The target, a Nudix hydrolase family protein from Cyanophyceae: MSGFWRVLGFFLKGFWRHPFVAVSVIALTAGDRLILVQRRDTGQWSLPGGMMDWGETILETGARELAEETGLRLQSFEGLVGVYSDPKRDPRVHAVCIAIAARVVGEPQVLDAKEVRAVEAFPLSDLPLADLAHDHARQLQDYLSGHLGLT

The starting design, a 75-residue minibinder: SLFNFKSPADFVEKMRRMFGPQFERYAALLKENGADLEKNPEHAELLAKYFVVYAKAREQGKEPTLEEARAAVLQ

Predicted complex (target, then binder):
Amino acid sequence: MSGFWRVLGFFLKGFWRHPFVAVSVIALTAGDRLILVQRRDTGQWSLPGGMMDWGETILETGARELAEETGLRLQSFEGLVGVYSDPKRDPRVHAVCIAIAARVVGEPQVLDAKEVRAVEAFPLSDLPLADLAHDHARQLQDYLSGHLGLT
Amino acid sequence: SLFNFKSPADFVEKMRRMFGPQFERYAALLKENGADLEKNPEHAELLAKYFVVYAKAREQGKEPTLEEARAAVLQ
């Protein structure tokens, strides 16, 4: 048992000290509406996205997380929105987030009802900027202003 | 998401996907020390509990020692 606890502890300690890569997707429908996912735990909205898995590119991460959360498919890459690296941006983990803009297709669905309350398409003029998770309001503001984000 | 897993088994699969070969080496080391995350659900549960302890500490700006984390999991 003591070897088990040491091995278990060393892995998680290493995980805690390692910066991770995350991807956010500013996902635009053909009608120029933005896809947001509502968190069940907080009621806050978030951009589709998540942490990069081993062996993925940024676009692959974005496409996978978008599909897993909403059922939508990434149709085309539209541009880099920015890189958001404040160590405290995600209180749970040190993650550097790369935000991309993309056109998406399909019918949005709640595919993980335990974590997601809703998936909605918002007009760009009526975004819930006061109720966004993490630093996603900053990411959207950078996108809408046409400025490359870097934190 | 690794932070929103459905079960200990789901957590282990998410860890495997995220860390790839590094996780496989770690799982092999656990087996050498008497733990099999695939065959023993209680071992997967301990891993998930340890992760939650570290995640909560991170939210508070802290890093627990290995002994503090072990004690919290066993409470």

The site centers on a hydrophobic stretch near the target's N terminus, where F4, W5, V7, L8, F11, L12, F15 and W16 meet the binder's four helices. The binder also reaches two more polar target patches, one around D53 and W54, the other along the loop from P91 to H94.

All structures and binding changes here are computational predictions, and none has been confirmed by measurement. Each round edits the best binder so far, called the reference, beginning with the starting design.

## Round 1: Y26 and A55

Y26->F + A55->V is predicted to improve binding, and becomes the reference. F26 gives up a hydrogen bond to the backbone of target L8 but keeps its ring against V7, L8 and F11, an oily setting that plausibly suits phenylalanine. On binder helix 3, position 55 shifts from target W16 to R92. Either edit could account for the gain.

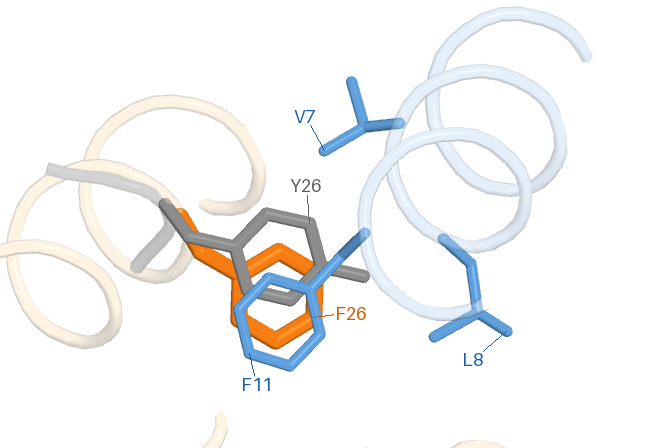
Y26->F beside target V7, L8 and F11, with the old side chain gray, the new one orange and target residues blue. The close-ups each come from a single predicted structure, whose polar contacts are dashed; the text follows the consensus of the predictions, so the two can differ.

## Round 2: N33, F51 and L66

N33->S + F51->I + L66->M comes out behind in the prediction. S33 still meets target G3, while I51 trades target F15 for F11 and W16, and M66 moves from target W5 to G9. The binder's R58 also loses target W16, R92 and V93, so the cost may lie partly beyond the edited positions.

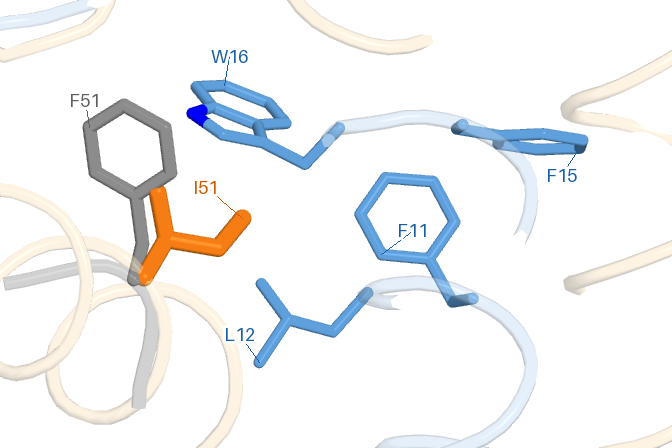
F51->I with target F11, L12, F15 and W16.

## Round 3: Y50

With Y50->H, predicted binding is essentially unchanged, and the reference keeps tyrosine. Histidine on helix 3 lies against the same target residues, W5, L8 and L12, while a few neighboring contacts rearrange. A smaller, more polar ring seems able to do the same job here.

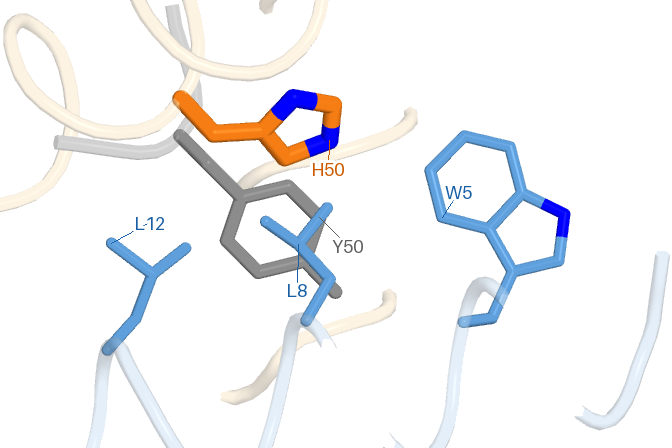
Y50->H next to target W5, L8 and L12.

## Round 4: R17, F26 and V55

R17->Q + F26->V + V55->E is expected to reduce affinity. On helix 1, Q17 retains a backbone hydrogen bond to target W54 but loses arginine's salt bridges to D53 and E68. The short V26 reaches only target F11, and E55 merely grazes target W16 and R92, forming no salt bridge. Lost charge pairing and thinner packing may both contribute.

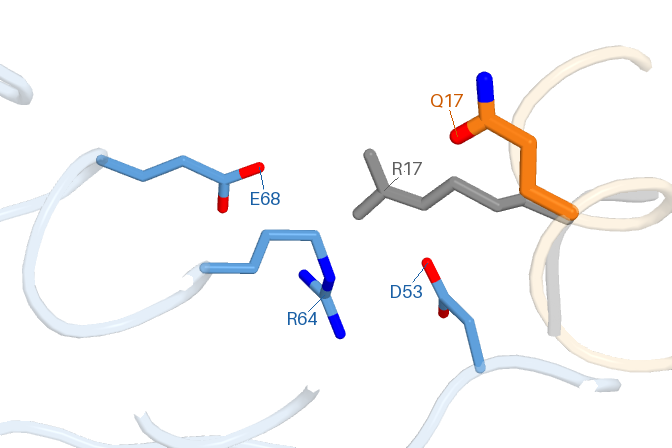
R17->Q near target D53, R64 and E68.

## Round 5: F3, L46 and L66

F3->L + L46->P + L66->R is expected to give a much weaker binder. L3 loses most of phenylalanine's contact with target R92 and V93, and the binder's R58 lets go of that loop too. P46 keeps target F4 but loses W5, which R66 now hardly reaches. Proline, lacking a backbone NH, may also disturb helix 3.

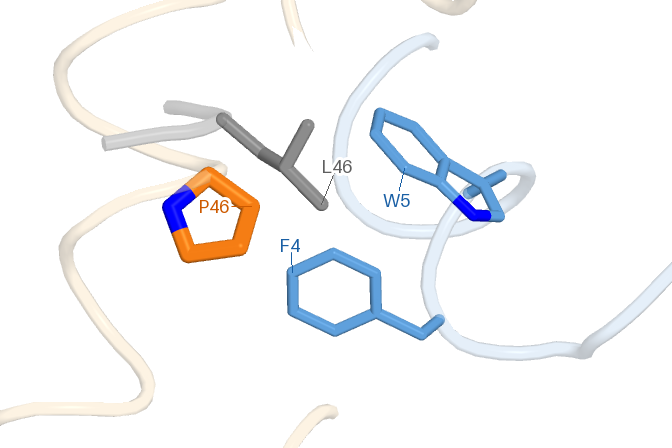
L46->P beside target F4 and W5.

## Round 6: F19, F51 and Y54

Predicted binding is reduced for F19->Y + F51->M + Y54->W. Binder position 19 keeps target F11, F15 and F20, and binder position 54 keeps target L12 and W16. M51 switches from target F15 to W16. Losing that aromatic pairing, or placing the Y19 hydroxyl among nonpolar rings, could explain the setback.

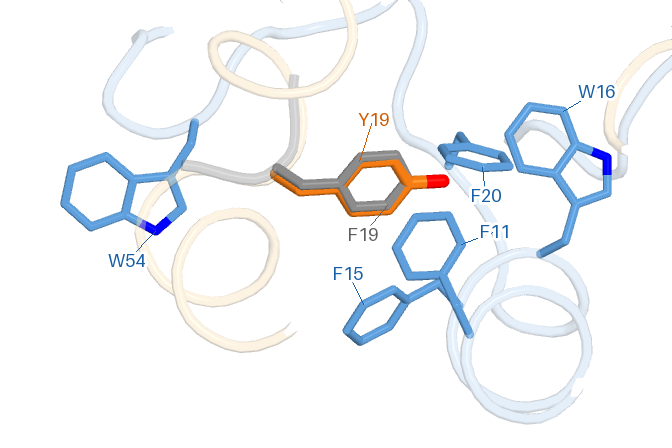
F19->Y among target F11, F15, W16, F20 and W54.

## Round 7: L2, K14 and L66

L2->P + K14->E + L66->M is predicted to impair binding. P2 loses leucine's contact with target F15, and M66 again leaves target W5 for G9, so two aromatic side chains each lose a partner. Binder position 14 has no consistent target contact before or after, leaving the effect of its charge reversal unclear.

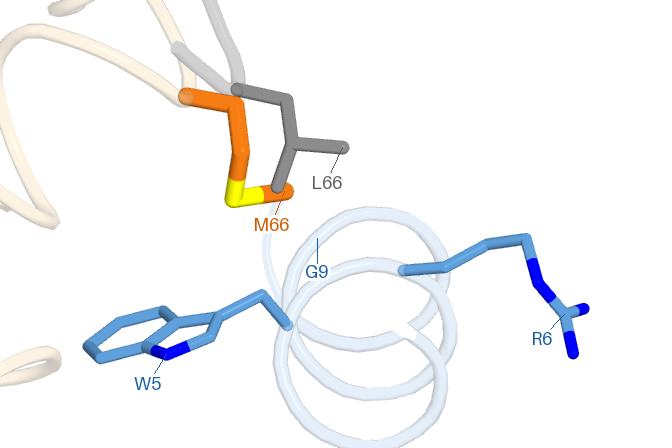
L66->M with target W5, R6 and G9.

## Round 8: Y54

Y54->R comes out about level in the prediction and is not kept. Arginine stays against target W16 but loses L12. The binder's R58 also loses target H94, and its E63 loses a salt bridge to target R17. The contacts don't explain why these losses cost so little.

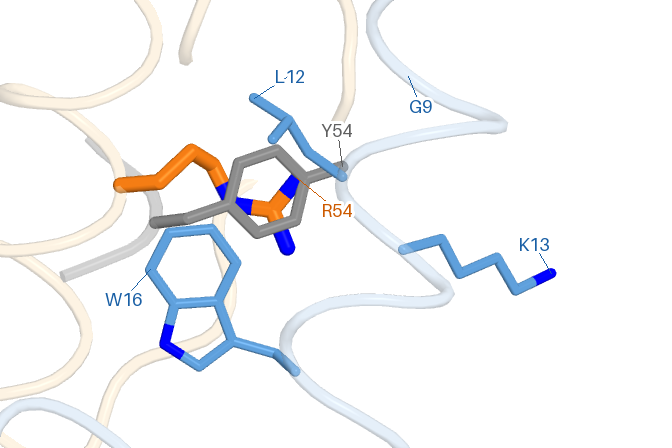
Y54->R near target G9, L12, K13 and W16.

## Round 9: F3 and K6

F3->V + K6->E is expected to make a weaker binder. Where phenylalanine rests on target R92 and V93, valine only brushes R92. The binder's R58 loses both residues as well, and its F51 loses target F15. Position 6 scarcely meets target K114 with either charge, which makes the missing ring the likelier cause.

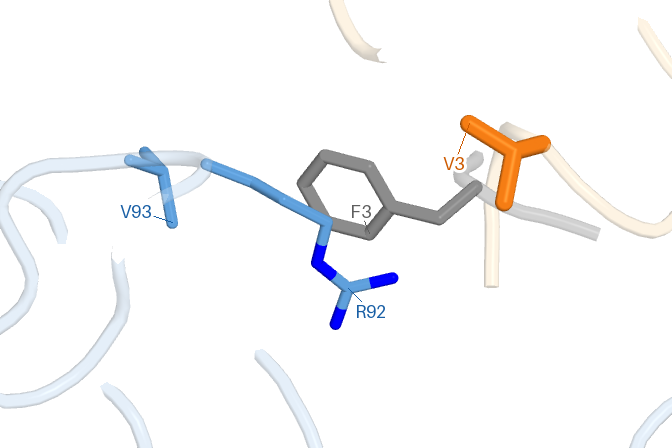
F3->V beside target R92 and V93.

## Round 10: P21, L47 and V73

P21->K + L47->I + V73->I falls behind in the prediction. I47 keeps leucine's contact with target L8, but K21 largely gives up proline's contact with target W54. On binder helix 4, both I73 and its neighbor L74 come away from target W5. Poorer coverage of the two tryptophans is a plausible reason.

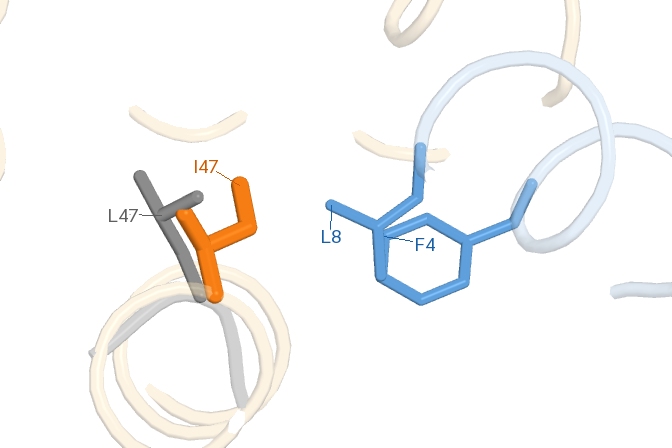
L47->I with target F4 and L8.

## Round 11: L47

L47->F is expected to enhance affinity, and joins the reference. Leucine here touches only target L8, whereas phenylalanine spans L8, F11 and L12, and the nearby binder Y50 picks up target G9. This edit comes alone, so the credit is clear. The larger ring probably fills hydrophobic space that neither leucine nor isoleucine reaches.

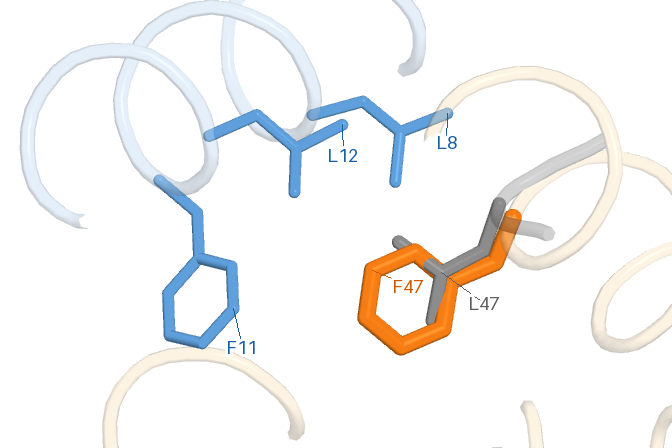
L47->F next to target L8, F11 and L12.

## Round 12: L2, N33 and H43

L2->I + N33->E + H43->Q comes out ahead in the prediction, and all three edits carry forward. E33 on helix 2 stays against target G3 and adds a salt bridge to R6. Q43 settles onto target F4, which histidine only skims, and I2 keeps target F15, although the binder's M15 loses target F11. The new charge pair is an appealing explanation, but it is not tested alone.

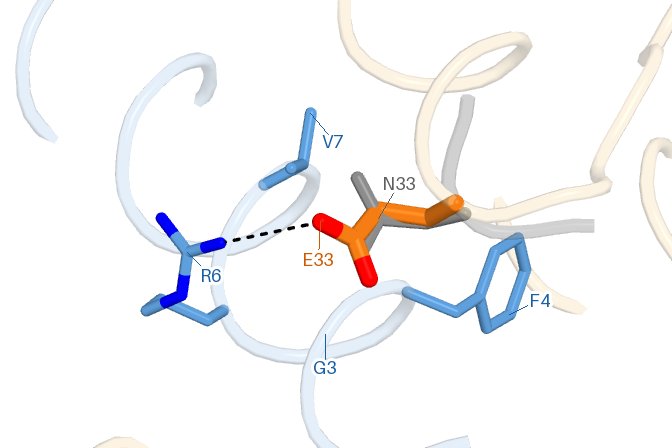
N33->E near target G3, F4, R6 and V7.

## Round 13: F19 and E33

With F19->G + E33->I, predicted binding is sharply reduced. The complex cannot be modelled reliably, so only the old contacts offer clues. Glycine removes the ring nestled among target F11, F15 and F20 and may loosen helix 1, while isoleucine has no charge to pair with target R6.

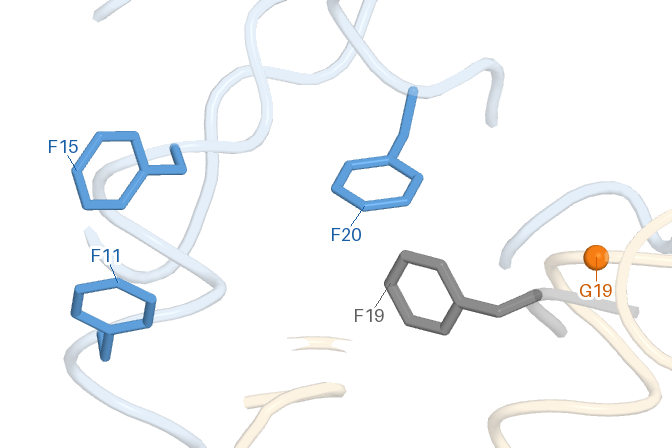
F19->G with target F11, F15 and F20.

## Round 14: F26

F26->H is predicted to impair binding. Histidine keeps target V7 and F11 but loses L8, and the binder's L66 slips off target W5. Unlike position 50, this spot handles histidine poorly, probably because its hydrophobic surroundings favor a fully nonpolar ring.

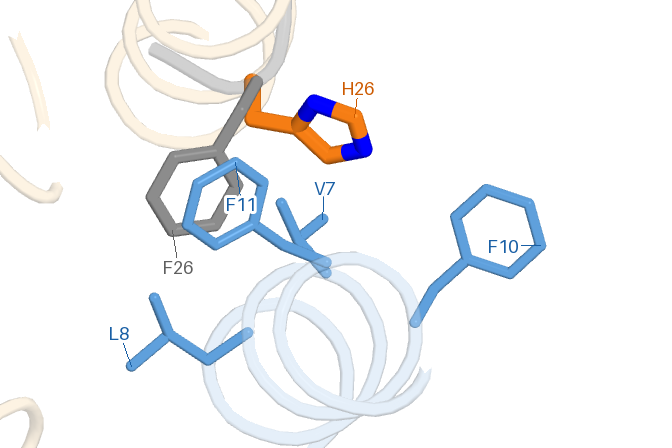
F26->H beside target V7, L8, F10 and F11.

## Round 15: M18, F26 and Y50

M18->A + F26->Y + Y50->G comes out far behind in the prediction. A18 preserves a backbone hydrogen bond to target W54 but loses methionine's packing against F15, F20 and M51. Y26 exchanges target V7 and L8 for F10, while keeping F11. G50 only grazes target L12, where tyrosine covers W5, L8, G9 and L12. Stripping two large side chains likely accounts for much of the drop.

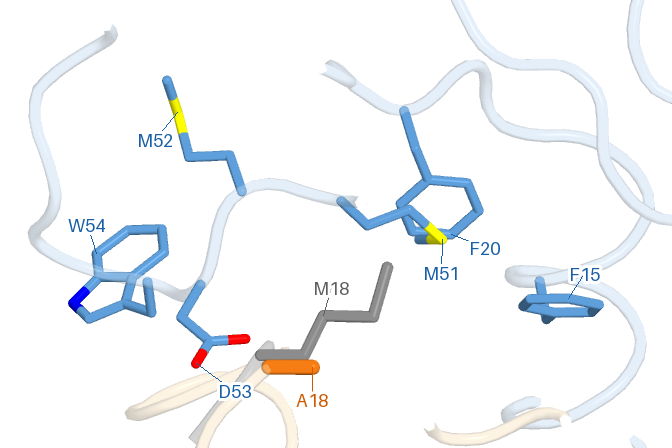
M18->A near target F15, F20, M51 and W54.

## Round 16: Q43 and R58

Q43->W + R58->F is expected to reduce affinity. W43 still lies on target F4, finding no new partner for its bulk. F58 keeps target W16, R92 and V93 but swaps H94 for P91, and the binder's L30 loses target L8. Arginine may suit this partly polar loop better, though the contacts give no clear answer.

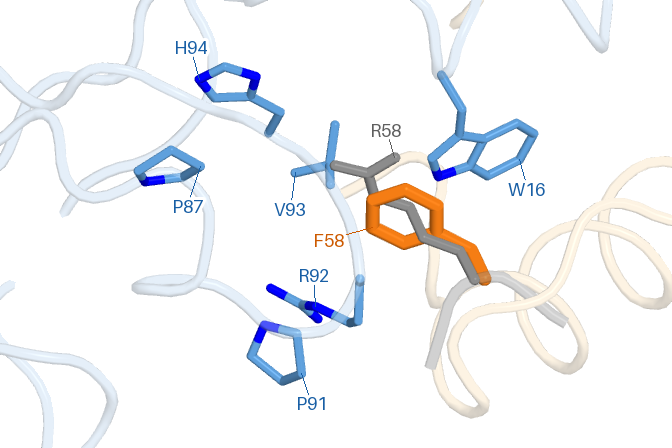
R58->F among target W16, P87, P91, R92, V93 and H94.

## Round 17: F3

Predicted binding is reduced by F3->Q. In the binder's N-terminal loop, glutamine still reaches target R92 but loses V93, and farther off, binder L66 loses target W5. Together with the leucine and valine variants, this suggests that covering both R92 and V93 takes a broad, nonpolar side chain.

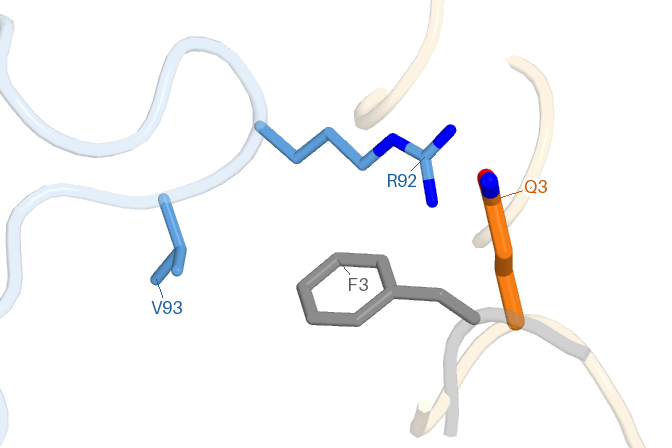
F3->Q next to target R92 and V93.

## The resulting design

The best design is the reference from round 12: SIFNFKSPADFVEKMRRMFGPQFERFAALLKEEGADLEKNPEQAELFAKYFVVYVKAREQGKEPTLEEARAAVLQ

It carries L2->I + Y26->F + N33->E + H43->Q + L47->F + A55->V. Its interface is modelled with confidence, and it is expected to be a much stronger binder than the starting design.

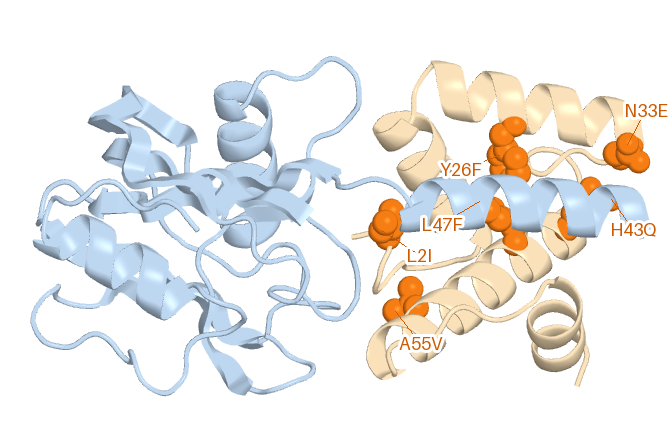
The whole final complex, with the target pale blue, the binder pale orange and side chains that differ from the start as orange spheres.

## What this target wants

Above all, the predictions favor large nonpolar side chains against the target's N-terminal helical face. Phenylalanines at binder positions 26 and 47, sharing target L8 and F11, are supported by single edits, as is binder F3 on target R92 and V93. Combined edits suggest keeping binder M18, F19 and F51 around target F15, a ring at position 50, and binder L46, L66 and V73 around target W5.

At the edges, they favor complementary charges, with binder R17 facing target D53 and E68, and binder E33 facing target R6. They also lean toward keeping binder R58 beside the target's R92 loop. All three preferences rest on combined edits.

Histidine at binder position 50 and arginine at 54 are tolerated without predicted benefit. The changes to avoid are shrinking the central phenylalanines or making them polar, removing the salt bridges, and putting glycine or proline into the binder's interface helices, a feature of every round with a large predicted loss.